The target is a YciI family protein from Telluribacter, or possibly one domain of it: MLYVIHAYDYTDEQALQRRLEVRPQHLETVRQLKADGHFVIGGALLSPDDQMIGSMMVVDFADETSLRQWLDHDPYVQGRVWEKIDVKPFREAKV

The starting binder is a nanobody, numbered sequentially along its chain: DVQLQASGGGSVQAGGSLRLSCVASQNILDRYIMGWYRQVPGSQRERVALIFKGSSDYAGSVEGRFTISRDNAKNSIYLQMNNLKPEDSAVYYCRARYKPSYWGQGTQVTVSS

The predicted pose of the binder on its target:
Amino acid sequence: MLYVIHAYDYTDEQALQRRLEVRPQHLETVRQLKADGHFVIGGALLSPDDQMIGSMMVVDFADETSLRQWLDHDPYVQGRVWEKIDVKPFREAKV
Amino acid sequence: DVQLQASGGGSVQAGGSLRLSCVASQNILDRYIMGWYRQVPGSQRERVALIFKGSSDYAGSVEGRFTISRDNAKNSIYLQMNNLKPEDSAVYYCRARYKPSYWGQGTQVTVSS
């Protein structure tokens, strides 16, 4: 099942510093997810002034429960980078 | 207070390279997000690149052409600017980002066609 994830960072003055500090660990977990065949596409959401303020990912998991268990271990969750995480089932449009 | 000294600006033809340096008066690179910003007269300063420890981030307009780096032993950050374009002409500022932020004096980069 494909899921789309929209994650939004905290907005306090130290939020970007926390993201940058743990970003290498986050990217390593995403590389592993891609190597395991669970990652379709993802990246940073940007403000109009080109600053990272969140993340988007499309991933392939058996169900939402397994996806939520994986997210709980993400460095951005554990490091208080992501404040809100929205998960929805996703169907790719045929084009 | 932290003082930042930027240098390395100059004039170059399009396609050329420059390397900017910014030296901090104190050992702060592990405590502050360091970065480069640029400003064209009549515009606001825009973010060019940020670095904190092992992580860096770039404005889309410079990604693939510019590289930010740091040398903690020298309290310095650098901006390697390759394949320069006339639109990269600006005053470049280094910043230690936190509360309060510290700014260096600018260094002029001029890229001619």
């Amino acid at each position: 099942m494909l899921y789309v994830i929209h994650a939004y960072d905290y907005t306090d003055e130290q939020a970007l510093q926390r993201r940058l500090e743990v970003r290498p660990q986050h990217l390593e977990t995403v590389r592993q997810l891609k190597a395991d065949g669970h990652f379709v596409i993802g990246g940073a959401l940007l403000s109009p002034d080109d600053q990272m303020i969140g993340s988007m990912m499309v991933v392939d998991f058996a169900d939402e429960t397994s996806l939520r268990q994986w997210l709980d271990h993400d460095p951005y969750v554990q490091g208080r980078v992501w404040e809100k995480i929205d998960v929805k089932p996703f169907r790719e449009a045929k084009v | 207070d932290v003082q930042l000294q930027a240098s390395g600006g100059g004039s170059v033809q399009a396609g050329g390279s420059l390397r900017l340096s910014c030296v901090a008066s104190q050992n702060i690179l592990d405590r502050y997000i360091m970065g480069w910003y640029r400003q064209v007269p009549g515009s606001q300063r825009e973010r060019v690149a940020l670095i904190f420890k092992g992580s860096s981030d770039y404005a889309g307009s410079v990604e693939g052409r510019f590289t930010i780096s740091r040398d903690n032993a020298k309290n310095s950050i650098y901006l390697q600017m390759n394949n320069l374009k006339p639109e990269d002409s600006a005053v470049y500022y280094c910043r230690a980002r936190y509360k309060p932020s510290y700014w260096g004096q600018g260094t002029q980069v001029t890229v001619s066609s």

All structures and binding effects described here come from computation, not measurement.

With Ser55Leu in the binder's CDR2, is predicted binding tightened or loosened? Greatly loosened, by the look of it. Ser55 lies against the target's Leu20 and Pro24 and hydrogen-bonds to the Leu20 backbone, whereas the variant cannot be placed reliably. Leucine has no hydroxyl for that bond and may be too bulky. The starting binder remains the working design.

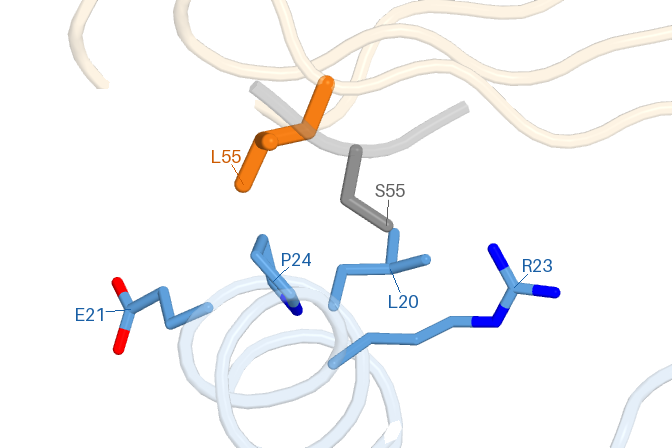
Ser55Leu near the target's Leu20, Glu21, Arg23 and Pro24, with the old side chain gray, the new one orange and target residues blue. Dashes in these pictures mark polar contacts in a single prediction; a bond that most other predictions lack is treated as absent in the text.

How do Ile33Lys in CDR1 and Asp57Leu in CDR2 rate together? Very harmful to predicted binding, most likely. Ile33 rests on the target's Leu16, Gln17 and Leu20, and Asp57 on its Met52, but no dependable complex emerges after the changes. A charge beside those leucines could be costly, though either change may be responsible.

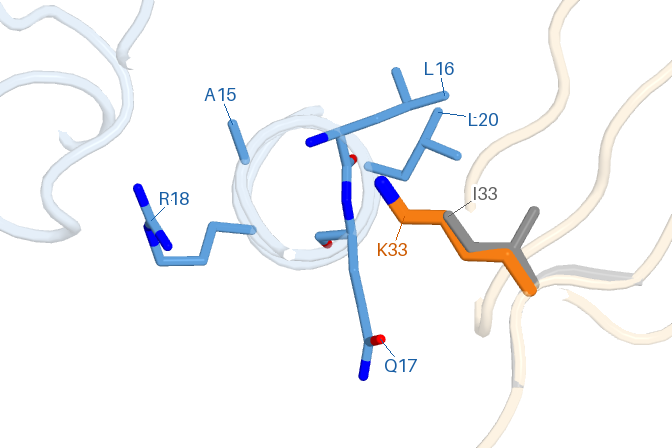
Ile33Lys, laid onto the earlier pose, near the target's Leu16, Gln17 and Leu20.

Do Phe52Ile and Ser56Glu, both in CDR2, improve on the working design's affinity? No, predicted affinity is far poorer. Phe52 spreads across the target's Gln17, Leu20 and Glu21, while the Ser56 backbone hydrogen-bonds to its Arg23. The variant finds no convincing position. Losing the broad ring may matter, but the glutamate's effect cannot be separated out.

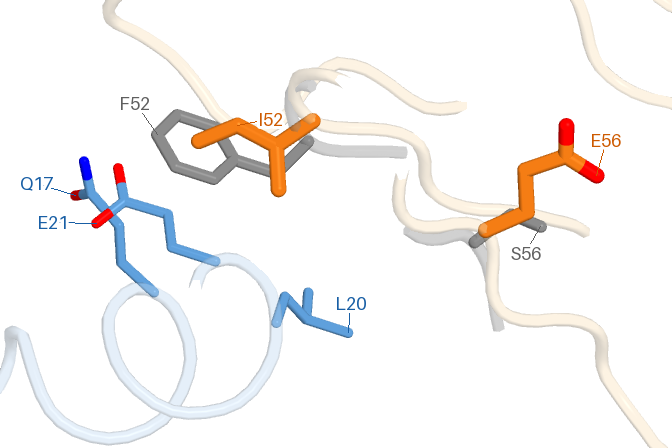
Phe52Ile and Ser56Glu, with the target's Gln17, Leu20 and Glu21.

With Ala59Glu in CDR2 and Arg97Val in CDR3, is modelled binding tightened or loosened? Loosened, it seems. Ala59 only grazes the target's Asp50, and Arg97 its Leu16 and Gln51, yet the variant's placement becomes uncertain. Such light contacts explain little, although making the binder more negative may suit this acidic surface poorly.

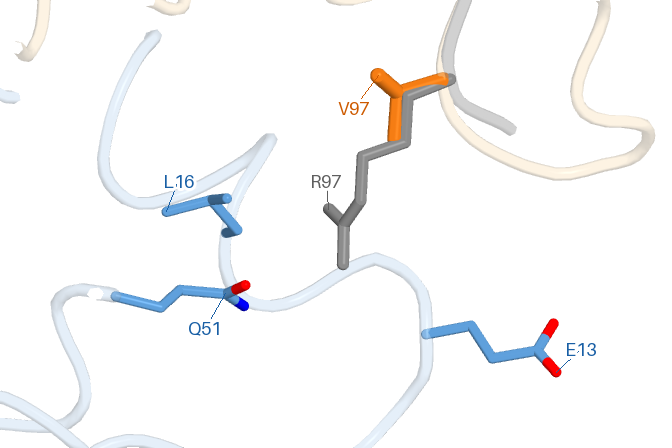
Arg97Val, laid onto the earlier pose, with the target's Glu13, Leu16 and Gln51.

How does Ile33Leu rate as a change? Beneficial to predicted binding, most likely, and it becomes the working design. Leu33 keeps the target's Leu16 and Gln17 but lets go of Leu20, while the binder's Leu50 now meets Leu16. Elsewhere, Ser55 leaves the target's Pro24, and the binder's Lys99 loses its contact and salt bridge with Glu13. Leucine's different branching may allow a better hydrophobic fit around Leu16 that outweighs these losses.

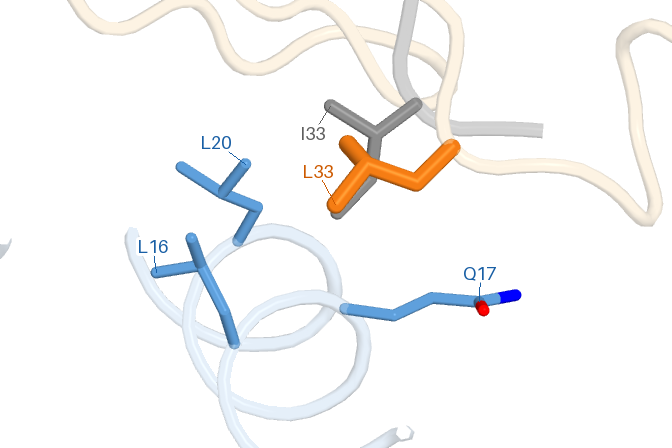
Ile33Leu beside the target's Leu16, Gln17 and Leu20.

Do Ala59Arg and, in CDR3, Tyr98Arg give better affinity than the working design has? Yes, better predicted affinity, and both are kept. Arg59 brushes the target's Asp49 as well as Asp50. Tyr98 rests on the target's Gln14, whereas Arg98 only skims Glu13, Gln14 and Gln17. The binder's framework residue Arg47 trades its salt bridge with Asp50 for contact and a hydrogen bond with the target's Gln51. Positive charge near acidic loops plausibly helps, but neither arginine can be credited alone.

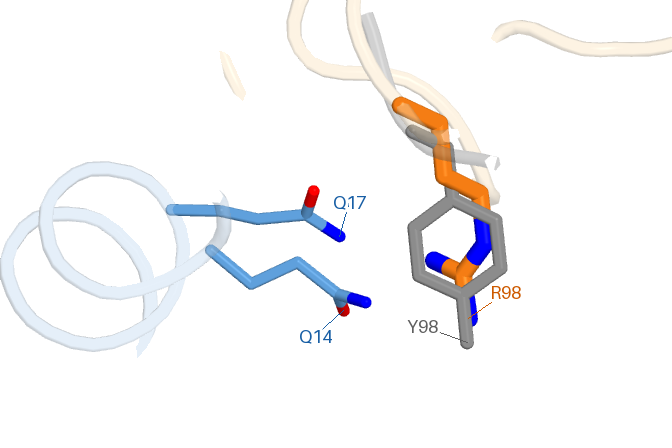
Tyr98Arg with the target's Gln14 and Gln17.

With Leu33Gln and Phe52Tyr, is predicted binding tightened or loosened? Sharply loosened, apparently. Between them, Leu33 and Phe52 cover the target's Leu16, Gln17, Leu20 and Glu21, and the variant has no trustworthy pose. Each change adds a polar group to a nonpolar side chain, and burying either without a partner could be costly.

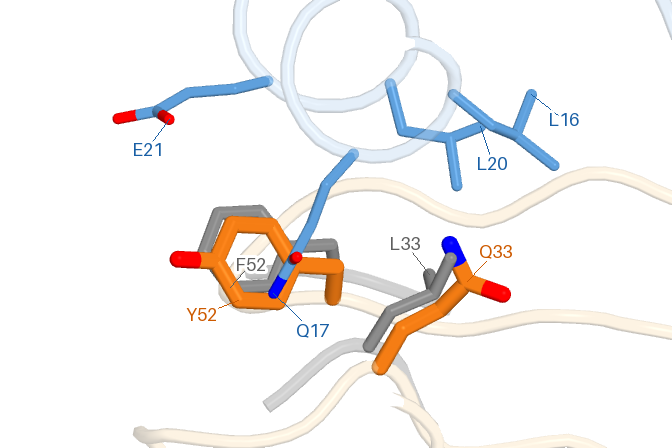
Phe52Tyr and Leu33Gln, with the target's Leu16, Gln17, Leu20 and Glu21.

How does the set Leu33Ile, Arg59Ala, Arg97Glu and Arg98Tyr rate? Very harmful, the prediction suggests. Ile33 regains the target's Leu20, but Ala59 just grazes Asp50 and Tyr98 just grazes Glu13. Arg97 hydrogen-bonds to the Glu13 backbone, while Glu97 holds no lasting contact. The binder's Ser55 and Lys99 recover Pro24 and the Glu13 salt bridge, respectively, but Leu50 leaves Leu16, and the hydrogen bonds from Arg47 to Gln51 and from the Gly60 backbone to Asp50 disappear. The set undoes the earlier gains and puts a negative charge near the target's Glu13, and both may contribute.

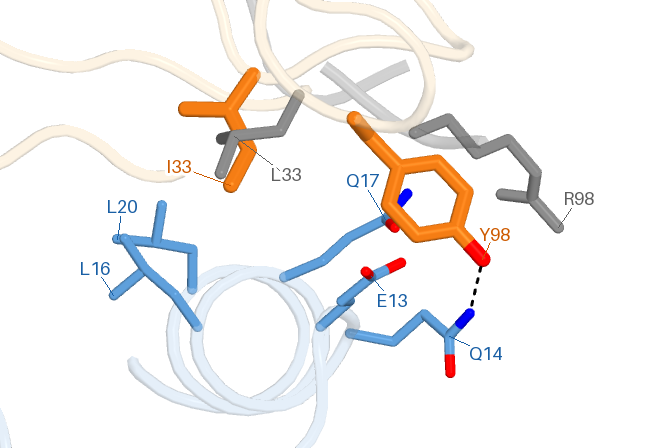
Leu33Ile and Arg98Tyr, with the target's Glu13, Gln14, Leu16, Gln17 and Leu20.

Do Leu33Asp and Arg98Tyr raise affinity? No, computed affinity is much poorer. Leu33's contact with the target's Leu16 and Gln17, and Arg98's light touch around Glu13, give way to an unresolved complex. Tyrosine is tolerated at 98 in earlier designs, so suspicion falls mainly on the aspartate, a short, charged group facing a greasy patch.

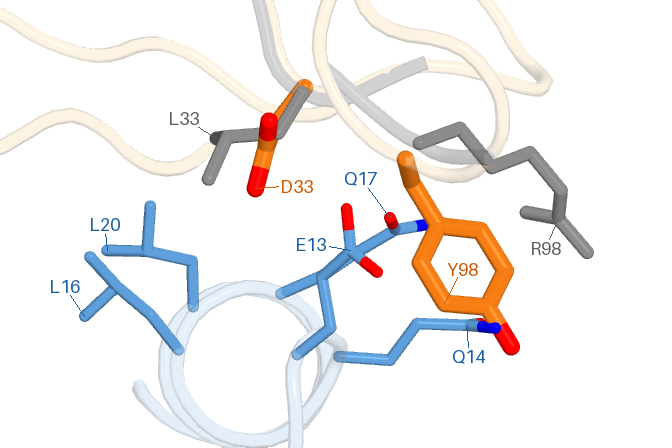
Arg98Tyr and Leu33Asp, laid onto the earlier pose, with the target's Glu13, Gln14, Leu16, Gln17 and Leu20.

With Ser55Gly and Arg98Asp, is predicted binding tightened or loosened? Loosened a great deal, by the look of it. No reliable arrangement is found. Glycine, like leucine before it, lacks the hydroxyl that Ser55 offers the target's Leu20 backbone, and Asp98 puts negative charge where arginine skims the target's Glu13. Either could account for the drop.

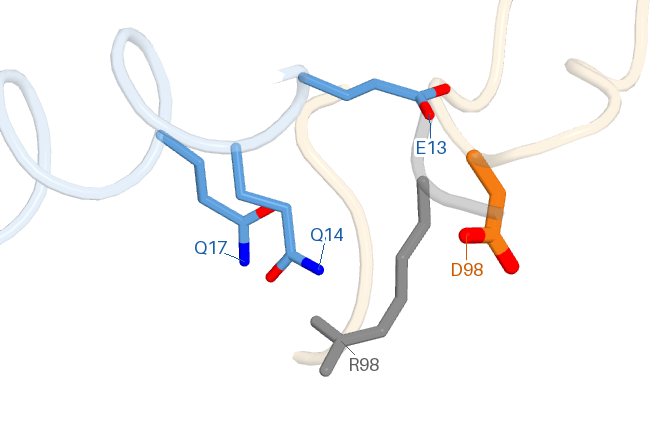
Arg98Asp, laid onto the earlier pose, with the target's Glu13, Gln14 and Gln17.

How does Phe52Trp rate? Harmful to modelled binding, most likely. Tryptophan covers the target's Gln17, Leu20 and Glu21 just as phenylalanine does, and even adds a hydrogen bond to Glu21. However, the backbone of the binder's Arg31 loses its hydrogen bond to Gln17. The larger ring may nudge CDR1 out of place, so an extra bond need not be a net gain.

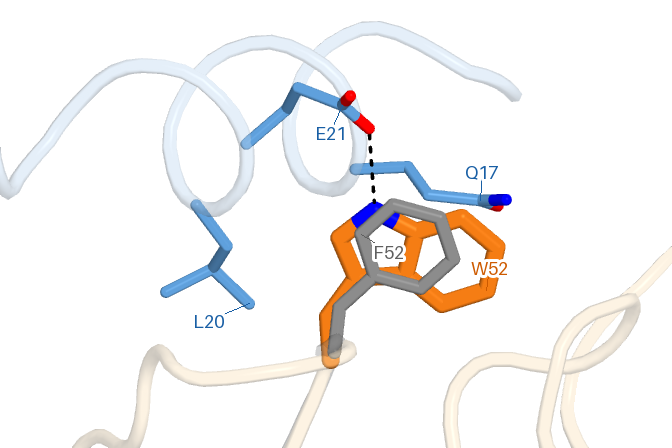
Phe52Trp against the target's Gln17, Leu20 and Glu21.

Do Leu50Ile and Tyr58Thr, both in CDR2, give better affinity than the working design has? Yes, predicted affinity improves, and both are carried forward. Leu50 reaches only the target's Leu16, while Ile50 also reaches Leu20. Position 58 hardly meets the target's Asp50 as either residue. Fuller coverage of the leucines is the likelier explanation, though the changes are not tested apart.

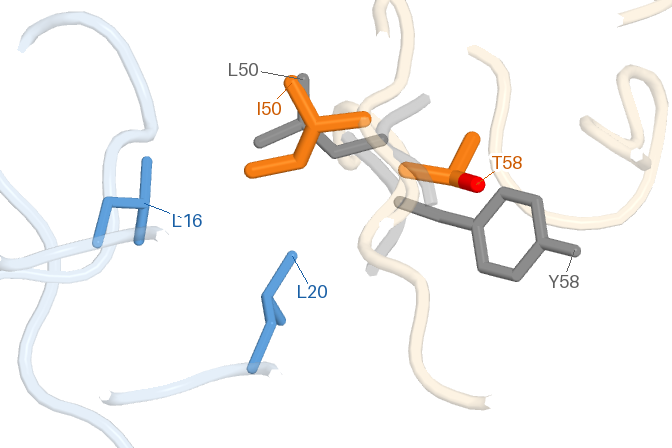
Leu50Ile and Tyr58Thr, with the target's Leu16 and Leu20.

With Leu33Met, is predicted binding tightened or loosened? Seemingly neither, so leucine stays. In the present working design Leu33 rests only on the target's Leu16, and the longer, flexible methionine adds Gln17 and Leu20. Meanwhile the binder's Arg97 loses a salt bridge with the target's Glu13, which may cancel the benefit.

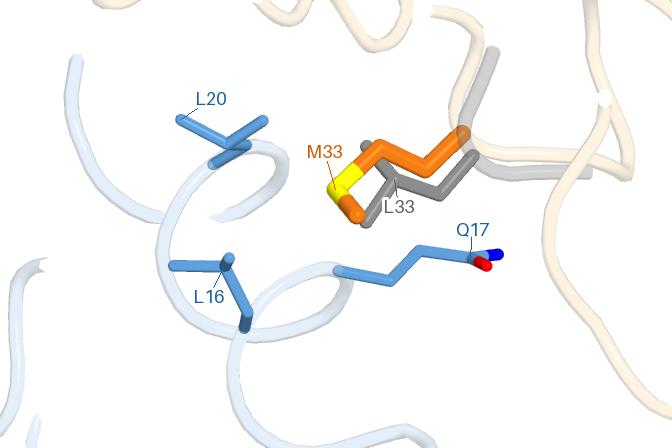
Leu33Met beside the target's Leu16, Gln17 and Leu20.

How do Tyr32Gly and Leu33Asp in CDR1 rate when joined by Ile51Leu and Asp57Leu in CDR2? Very harmful to predicted binding, most likely. Beforehand, Tyr32 and Ile51 lightly touch the target's Gln17 and Leu20, respectively, while Leu33 meets Leu16 and Asp57 meets Met52. Afterward, the binder has no credible placement. Charge at 33 is again a suspect, but Asp57Leu also recurs, and the blame cannot be divided.

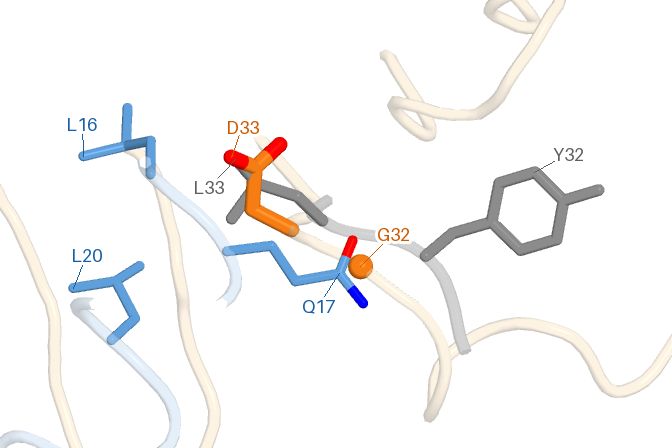
Leu33Asp and Tyr32Gly, laid onto the earlier pose, with the target's Leu16, Gln17 and Leu20.

Do Lys53Arg in CDR2 and Arg98Gly improve affinity? No, predicted affinity is poorer. Arg53 preserves lysine's salt bridge with the target's Glu21. Arg98, which by now lies against the target's Gln14, gives way to a glycine with no consistent contact, and the binder's Arg31 loses its backbone bond to Gln17. Removing the side chain at 98 seems the likelier cause, although Arg53 may contribute.

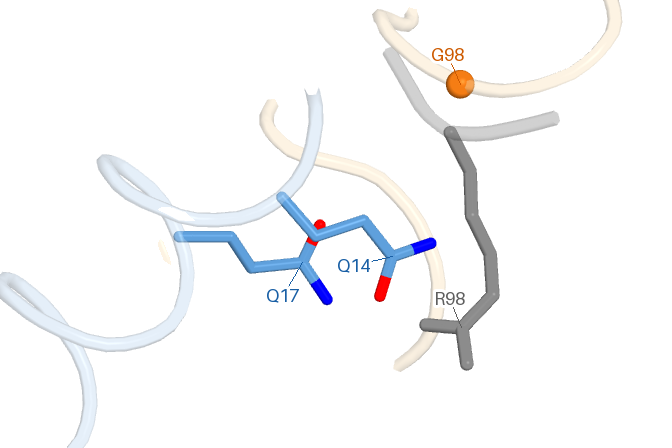
Arg98Gly with the target's Gln14 and Gln17.

With Arg31Tyr in CDR1, is modelled binding tightened or loosened? Seemingly neither, and the working design stands. Both residues hydrogen-bond to the target's Gln17 through their backbone, which probably explains why the side chain matters little.

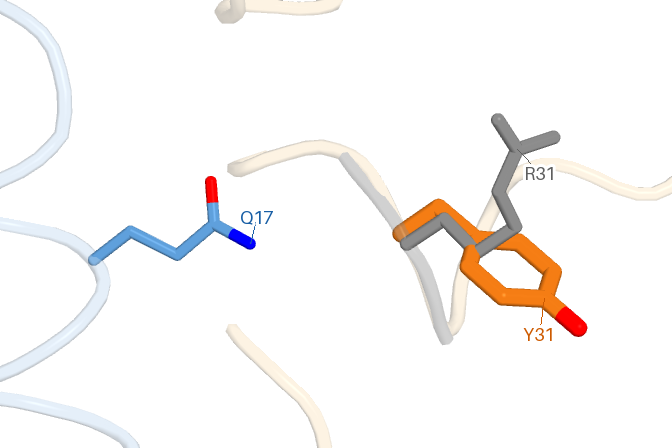
Arg31Tyr beside the target's Gln17.

How does the combination of Arg31Tyr, Tyr32His, Leu33Met and Arg97His rate? Beneficial to predicted binding, most likely, and all are kept. Tyr31 retains the backbone bond to the target's Gln17, and His32 grazes that residue as tyrosine does. Met33 extends from Leu16 to Gln17 and Leu20, and adds its own backbone hydrogen bond to Gln17. His97 gives up arginine's salt bridge with the target's Glu13 for faint contact with Gln14 and Gln17. Since Arg31Tyr and Leu33Met are each about neutral alone, the gain presumably comes from the histidines or from the changes acting together.

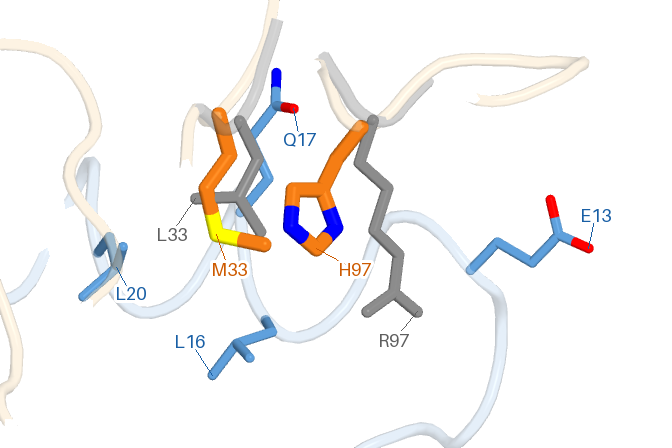
Leu33Met and Arg97His, with the target's Glu13, Leu16, Gln17 and Leu20.

This is the best design overall, with a confidently modelled interface and predicted binding far better than the start's. It carries Arg31Tyr, Tyr32His, Ile33Met, Leu50Ile, Tyr58Thr, Ala59Arg, Arg97His and Tyr98Arg.

Its sequence is: DVQLQASGGGSVQAGGSLRLSCVASQNILDYHMMGWYRQVPGSQRERVAIIFKGSSDTRGSVEGRFTISRDNAKNSIYLQMNNLKPEDSAVYYCRAHRKPSYWGQGTQVTVSS

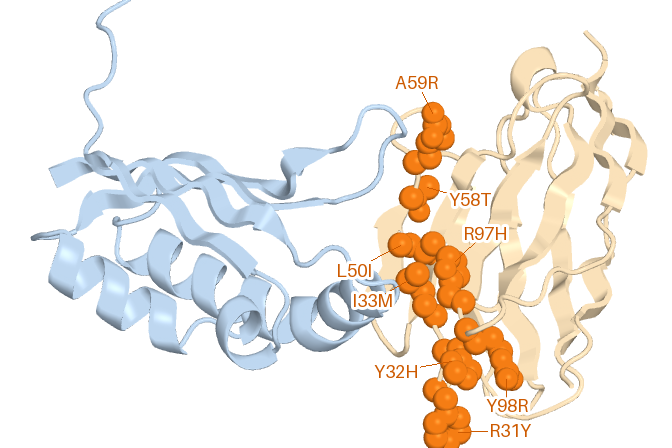
The whole final complex, with the target pale blue, the binder pale orange and side chains that differ from the start as orange spheres.

What, then, does this target want? The predictions favor nonpolar cover for its helical Leu16, Gln17 and Leu20: leucine or methionine at binder position 33, isoleucine at 50 and phenylalanine at 52. Around that core, they favor backbone hydrogen bonds from 31 and 33 to Gln17 and from 56 to Arg23, a small serine at 55 bonding to the Leu20 backbone, and lysine at 53 pairing with Glu21.

On the target's loops, the favored design sets Arg47 against Gln51, Arg59 and the Gly60 backbone against Asp49 and Asp50, Asp57 against Met52, and Lys99 against Glu13. The clearest things to avoid are leucine at 55 and tryptophan at 52. With less certainty, because these changes come in groups, the predictions also disfavor polar or charged side chains at 33, acidic ones at 59, 97 or 98, leucine at 57, and glycine at 55 or 98.